# Nanobody mutations against a gamma-glutamylcyclotransferase

The target is gamma-glutamylcyclotransferase from Rhodobacterales.

Target sequence, possibly a single domain: MPGLTGIDLVFVYGTLRPAVAHAAAARHLLREAQVLGPATVAGRLYLLSWYPGLVAARAAGDQVRGDLLALPAGSSLLKALDAYEGYDPAVPAASPFRRECREVTGPQGRVAAWLYAWHGPLEGARRIPSGDFISWEG

Starting nanobody, numbered sequentially like the target: QVQLAESGGGLVQPGGSLRLSCSASGGLSGIWSVGWYRQAPGKQRELVASIRLPGLPGTNYADSVKGRFTISRDNVEKRVYLEMNNLKPEDTAVYYCNALYGSKEYWGQGTQVTVSS

This is the structural model for those sequences.
Amino acid sequence: MPGLTGIDLVFVYGTLRPAVAHAAAARHLLREAQVLGPATVAGRLYLLSWYPGLVAARAAGDQVRGDLLALPAGSSLLKALDAYEGYDPAVPAASPFRRECREVTGPQGRVAAWLYAWHGPLEGARRIPSGDFISWEG
Amino acid sequence: QVQLAESGGGLVQPGGSLRLSCSASGGLSGIWSVGWYRQAPGKQRELVASIRLPGLPGTNYADSVKGRFTISRDNVEKRVYLEMNNLKPEDTAVYYCNALYGSKEYWGQGTQVTVSS
């Protein structure tokens, strides 16, 4: 377990961020996780619908702002997060959001964390230049 | 390849109702989301309503249609519907069904909705 799948952190940048998690299911998931505080990851943020998508950085300084969550040991919370995002690990190609492990800068420095990256289309999507879904006013 | 078919468009008086239907070849299995878009003459195509199919249920509506339109899915008939109530002349447009599967979008041919007295 240590070293291979020792990742117990999740970076959230959209509808699961504590400040905007208004849906009952989102609030339920957040009560089961420990919110560690604000974090950033290299990448770009696009407004896809009522929810944003994170894609790879294309320039130095491209950042996405979010929050870092700790998953309880032995919990099924990661599986519940997969379900919330509509990600099926048995059929990843059918899911436009895919769970990936990335280096994230959190409150205690750089750490490895899970996140859900967008692999779907971007044509017509508006970039959020700040990388911050919470302060987006489009 | 996903092929989409819309139905239910037509001519209706202001205040009337229509139900649009969208079906996909092979049914709804594997489709991430279905959206209804509309395009009026001289205007850009705009999102009207969308429904996320896998995972946590979620719907979204344009402000101009909130409280009047309802998007829903029927798992038995394997269709997505747009129920349009209290229709107004500004709702006149070609309505398109859009589906997202994996990294690709698929579009139907469109169905005309005309609201006129």

All structures and binding changes here are computed predictions, not experimental observations.

Variant 1. What does K104F do in the binder's CDR3, where K104 has no steady contact with the target? Prediction: It is expected to hurt greatly, and the starting design remains the running best. The binder can no longer be placed reliably, which the contacts do not explain.

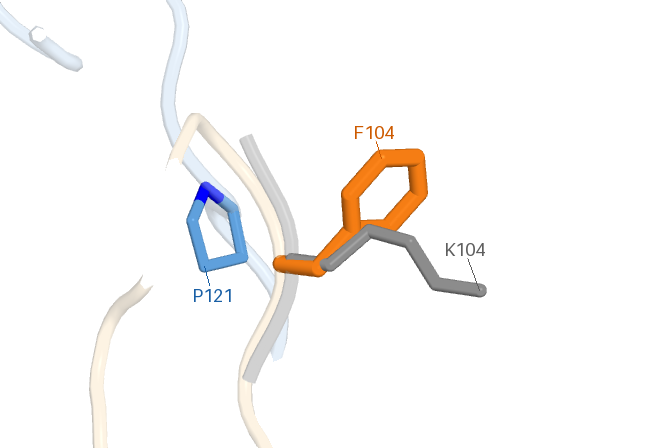
K104F overlaid on the earlier pose near target P121, with the old side chain gray, the new one orange and target residues blue. In every panel, a dashed line is a polar contact in that particular model; the discussion ignores those that don't recur across predictions.

Variant 2. S103 in CDR3 only grazes target H119, G120 and P121. How does S103E fare? Prediction: This variant is predicted to bind better and becomes the running best. E103 rests against target R98 and H119 and forms a salt bridge with R98, probably because glutamate has the reach and negative charge that serine lacks. Binder R52 and L56 also gain contacts with target Y51 and A23, respectively.

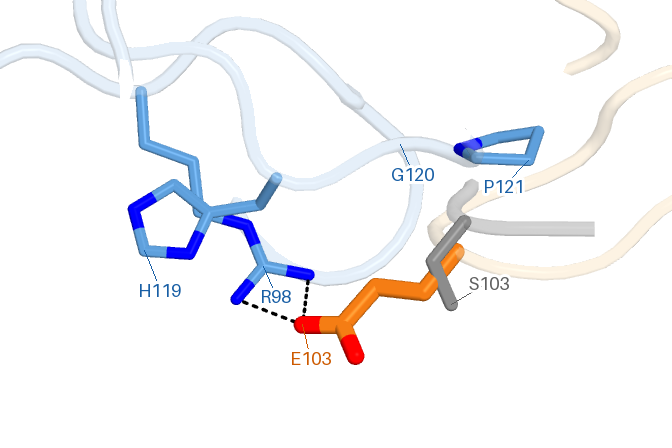
S103E with target R98, H119, G120 and P121.

Variant 3. L56 in CDR2 touches target A23 and Y84 and makes a backbone-to-backbone hydrogen bond with Y84. What follows from L56V? Prediction: Expected binding is about the same, so leucine stays. Valine loses A23 but keeps both interactions with Y84, suggesting that the A23 contact adds little.

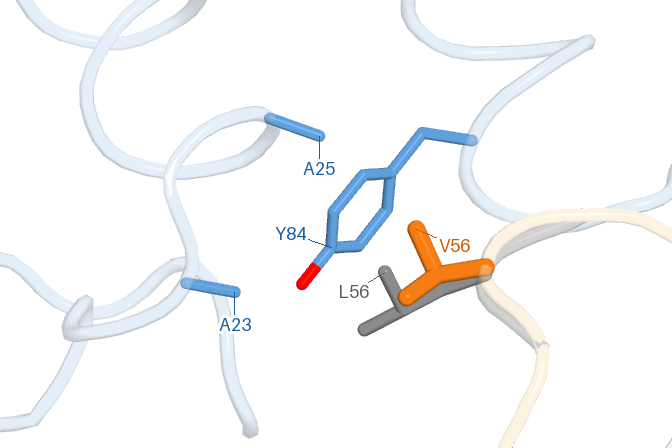
L56V with target A23, A25 and Y84.

Variant 4. What if L56Y, L100E and E105K come together? L56 contacts target A23 and Y84; in CDR3, L100 lies against target P96, W118 and P121, and E105 against P121. Prediction: The variant is far less likely to bind, by the model, and is dropped. No dependable complex emerges. A charge on L100's nonpolar patch could be costly, but the three effects cannot be separated.

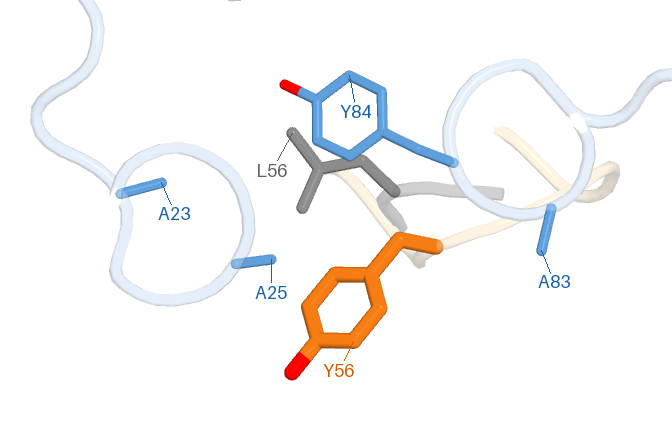
L56Y with target A23, A25, A83 and Y84.

Variant 5. Binder E103 touches target H119 and forms a salt bridge with R98. What does E103N do? Prediction: It is predicted to impair binding, so glutamate stays. The binder's placement becomes uncertain, plausibly because the shorter, neutral asparagine cannot supply the salt bridge.

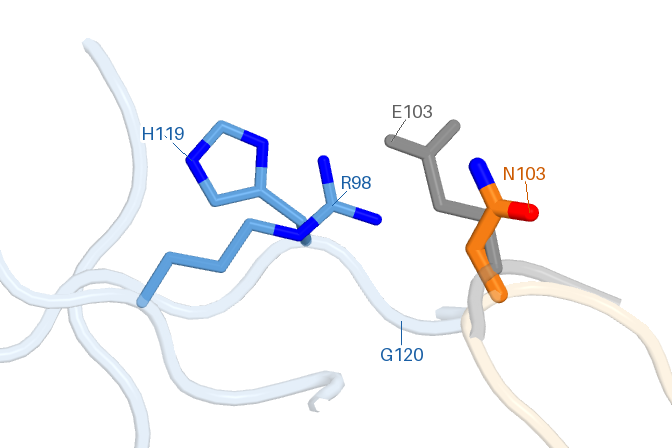
E103N with target R98, H119 and G120.

Variant 6. W32 in CDR1 hydrogen-bonds to target Y51 and presses against Y51, E85, G86, P96 and F97. How does W32F compare? Prediction: The mutation is expected to help and joins S103E in the running best. F32 keeps target Y51, P96 and F97, without the hydrogen bond, while binder L56 trades target A23 for T15 and W50. The smaller ring may settle more easily among these aromatic and proline side chains.

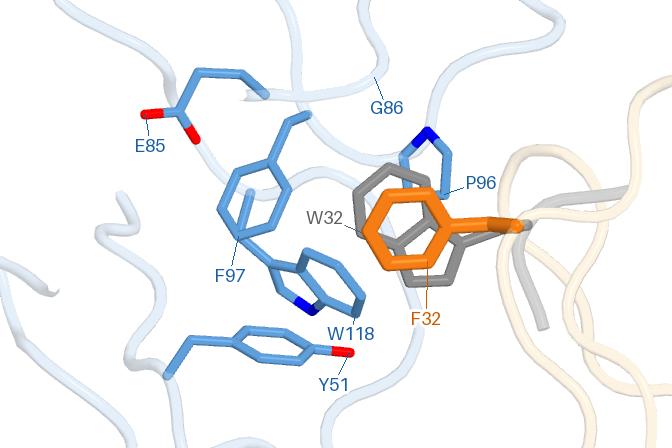
W32F with target Y51, E85, G86, P96, F97 and W118.

Variant 7. Binder L56 now touches target T15, W50 and Y84, still with its backbone hydrogen bond to Y84. What does L56V do in this setting? Prediction: Binding is predicted to hold about level, and the running best is unchanged. Valine keeps only the Y84 contact and hydrogen bond, which appear to be what counts here.

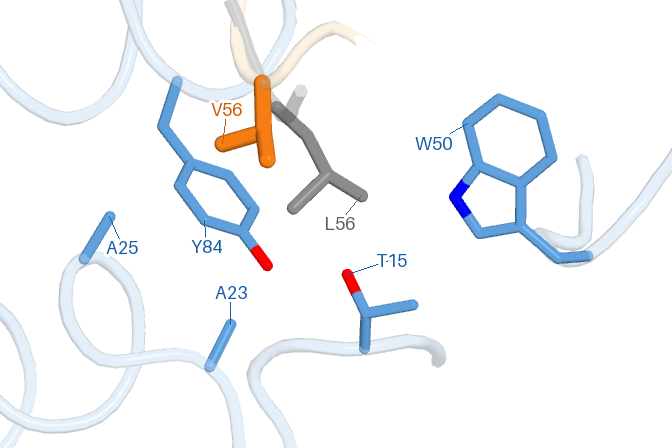
L56V with target T15, A23, A25, W50 and Y84.

Variant 8. G102 in CDR3 makes a backbone-to-backbone hydrogen bond with target A94. What comes of G102R? Prediction: The model sees no real change in binding, so glycine stays. R102 leans against A94 without the hydrogen bond, perhaps an even exchange.

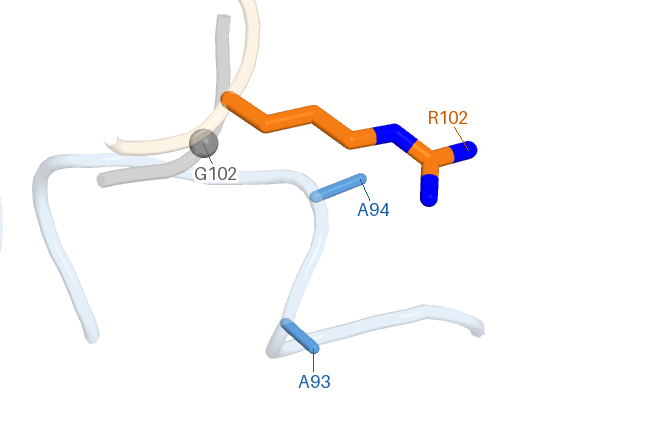
G102R with target A93 and A94.

Variant 9. How do F32W, G58N and E103L fare together? F32 contacts target Y51, P96 and F97, G58 in CDR2 brushes target W50, and E103 touches target H119 and pairs with R98. Prediction: The variant is predicted to bind far worse and is set aside. It yields no trustworthy pose. Undoing W32F and removing the salt bridge may both contribute, though neither is isolated here.

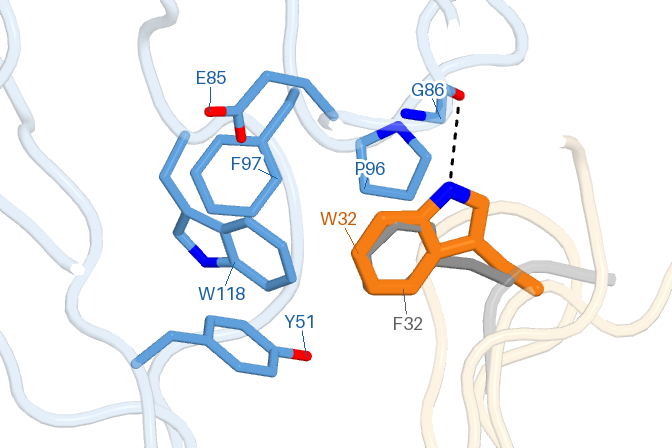
F32W with target Y51, E85, G86, P96, F97 and W118.

Variant 10. Binder L100 sits against target P96, W118 and P121. What happens with L100S? Prediction: Serine is expected to hurt severely, so leucine stays. The model cannot settle on a complex, probably because a small polar side chain leaves this nonpolar patch uncovered.

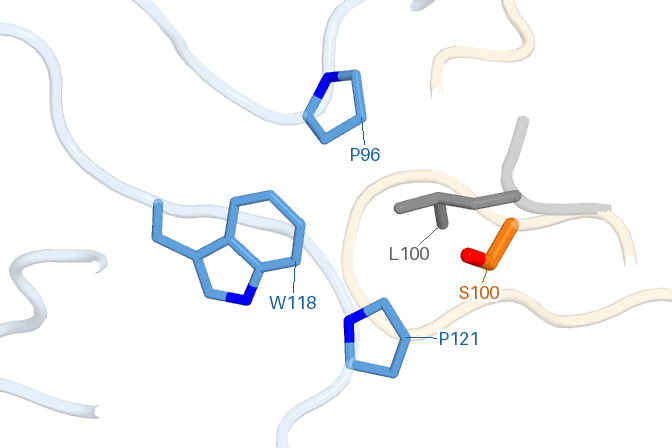
L100S overlaid on the earlier pose, with target P96, W118 and P121.

Variant 11. Binder E105 touches target P121 and lies near the like-charged target E123. What does E105D do? Prediction: It is predicted to impair binding greatly and is not kept. The pose becomes unreliable. Aspartate keeps the charge but is one carbon shorter, so reach toward P121 may matter, although that one contact hardly explains so large an effect.

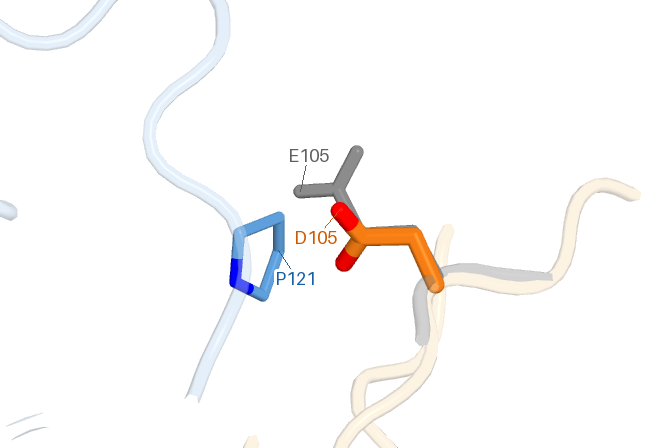
E105D overlaid on the earlier pose, with target P121.

Variant 12. What about P54M, L56V and G102R together? P54 in CDR2 rests on target G86, L56 contacts target T15, W50 and Y84, and G102 hydrogen-bonds to target A94. Prediction: This variant is more likely to bind, by the model, and all three mutations enter the running best. M54 only skims target G86, A94 and S95, V56 keeps its Y84 interactions, and R102 touches A94. Binder S50 gains a hydrogen bond to target S49, while binder R52 loses one to the backbone of target Y84. L56V and G102R were each neutral alone, but P54M is never tested singly, so the gain may come from it or from the combination.

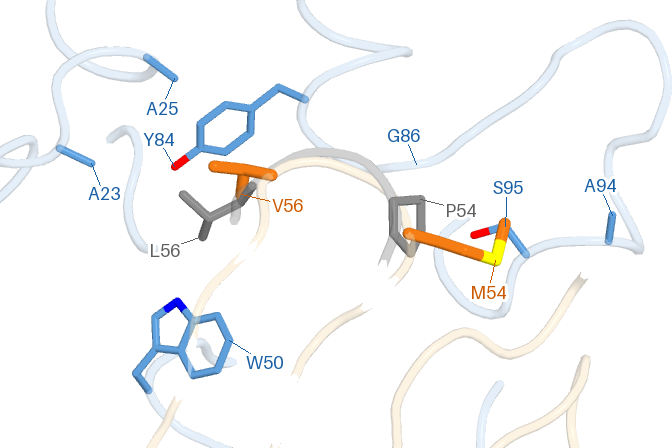
L56V and P54M with target A23, A25, W50, Y84, G86, A94 and S95.

Variant 13. Binder V56 contacts and hydrogen-bonds to target Y84, G58 grazes target W50, and R102 touches target A94. What follows from V56E, G58D and R102Q? Prediction: Together they are expected to hurt badly, and the running best stands. No reliable arrangement is found. Two new negative charges beside aromatic target residues may be unfavorable, but no single mutation can be blamed.

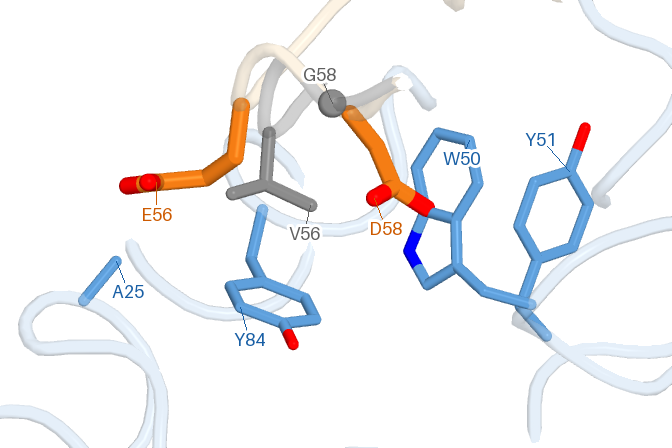
V56E and G58D overlaid on the earlier pose, with target A25, W50, Y51 and Y84.

Variant 14. Binder L100 still covers target P96, W118 and P121. How does L100P fare? Prediction: The variant is predicted to bind worse, so leucine is retained. Proline keeps only P121, and binder E105 comes close to the like charge of target E123. Like serine, proline is probably too short to span the patch, though its nonpolar ring may soften the loss.

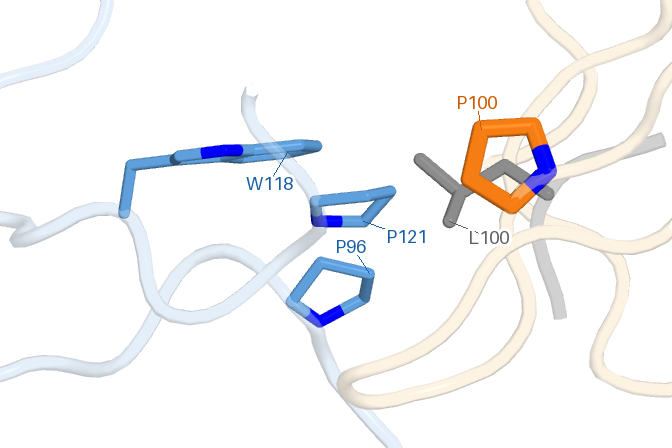
L100P with target P96, W118 and P121.

Variant 15. Binder V56 touches target Y84 and hydrogen-bonds to its backbone. What does V56F do? Prediction: It is expected neither to help nor to hurt appreciably, so valine stays. Phenylalanine keeps both interactions and adds target A23 and A25. The backbone bond shared by leucine, valine and phenylalanine seems to matter more than side-chain size.

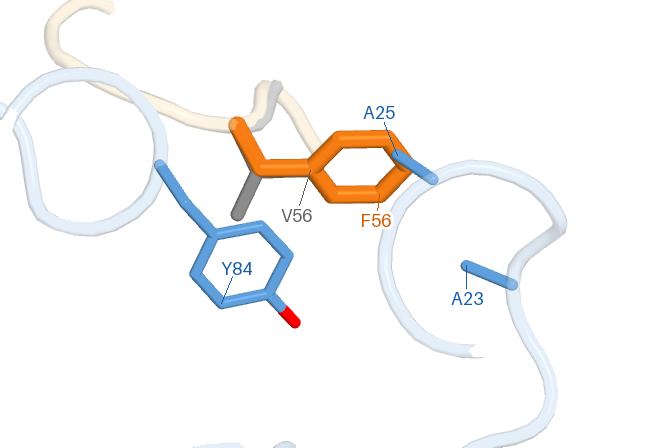
V56F with target A23, A25 and Y84.

Variant 16. Binder G58 makes only glancing contact with target W50. What does G58N do alone? Prediction: By the model, the variant is less likely to bind, and glycine stays. N58 has no steady target contact. Binder L47 gains target W50 and V56 gains A25, but binder F32, S50 and R52 lose their contacts with target W118, S49 and W50, respectively. Glycine may allow a loop shape that keeps these residues in place.

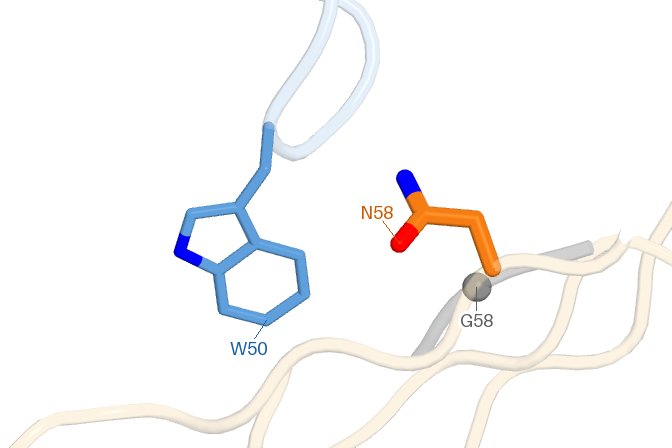
G58N with target W50.

Variant 17. How do R52W, L100F and R102I fare together? R52 in CDR2 lies against target W50 and Y51 and hydrogen-bonds to the backbone of target E85; L100 covers target P96, W118 and P121; R102 touches target A94. Prediction: The combination is predicted to impair binding sharply and is dropped. The binder's position becomes uncertain. Bulky rings may crowd the interface, or R52's hydrogen bond may be missed, but the causes are not separable.

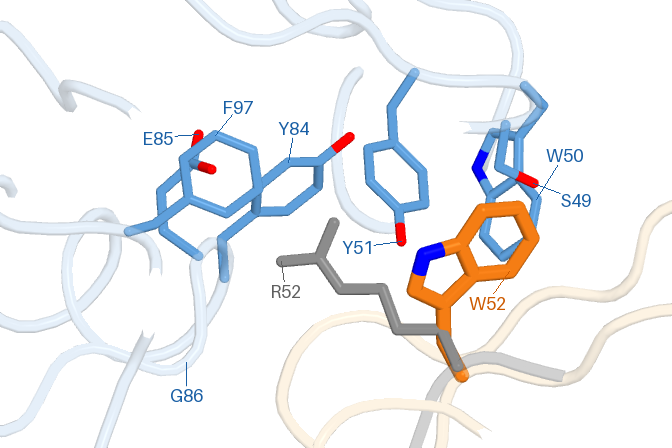
R52W overlaid on the earlier pose, with target S49, W50, Y51, Y84, E85, G86 and F97.

Variant 18. Binder F32 contacts target Y51, P96, F97 and W118, R102 touches target A94, and E103 pairs with target R98. What comes of F32I, R102Y and E103Q? Prediction: This variant is much less likely to bind, by the model, and is not kept. No convincing complex forms. Losing both the ring at 32 and the charge at 103 is a plausible cause, though the individual effects are unknown.

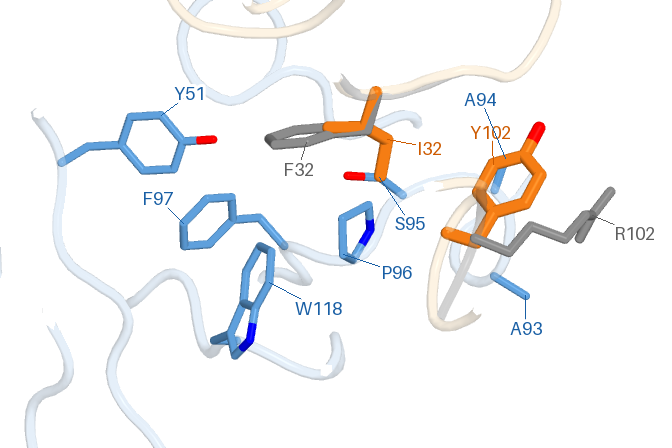
F32I and R102Y overlaid on the earlier pose, with target Y51, A93, A94, S95, P96, F97 and W118.

The overall best is variant 12, carrying W32F, P54M, L56V, G102R and S103E. It is predicted to bind far better than the starting design, and its interface is modelled with confidence.

Final sequence: QVQLAESGGGLVQPGGSLRLSCSASGGLSGIFSVGWYRQAPGKQRELVASIRLMGVPGTNYADSVKGRFTISRDNVEKRVYLEMNNLKPEDTAVYYCNALYREKEYWGQGTQVTVSS

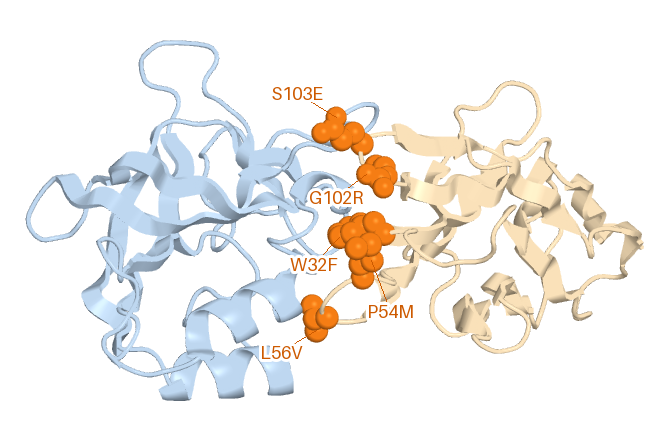
The final complex, with the target pale blue, the binder pale orange and side chains that differ from the start as orange spheres.

For this target, the predictions favor a binder that covers an aromatic, proline-rich surface and pairs with a nearby positive charge. Phenylalanine is preferred to tryptophan at binder position 32, against target Y51, P96, F97 and W118. Leucine at 100 spans target P96, W118 and P121, and glutamate at 103 supplies the salt bridge to target R98.

In the favored design's CDR2, R52 lies against target W50 and Y51 and hydrogen-bonds to the backbone of E85, while S50 bonds to target S49. Framework N60 also touches target W50. Position 56 accepts leucine, valine or phenylalanine, each keeping the backbone bond to target Y84. Position 102 accepts glycine or arginine, and methionine at 54 is supported only in combination.

The predictions argue against smaller side chains at binder positions 100 and 105, and against losing the charge and reach of E103. They also favor leaving G58 and K104 alone, even though neither makes much contact with the target.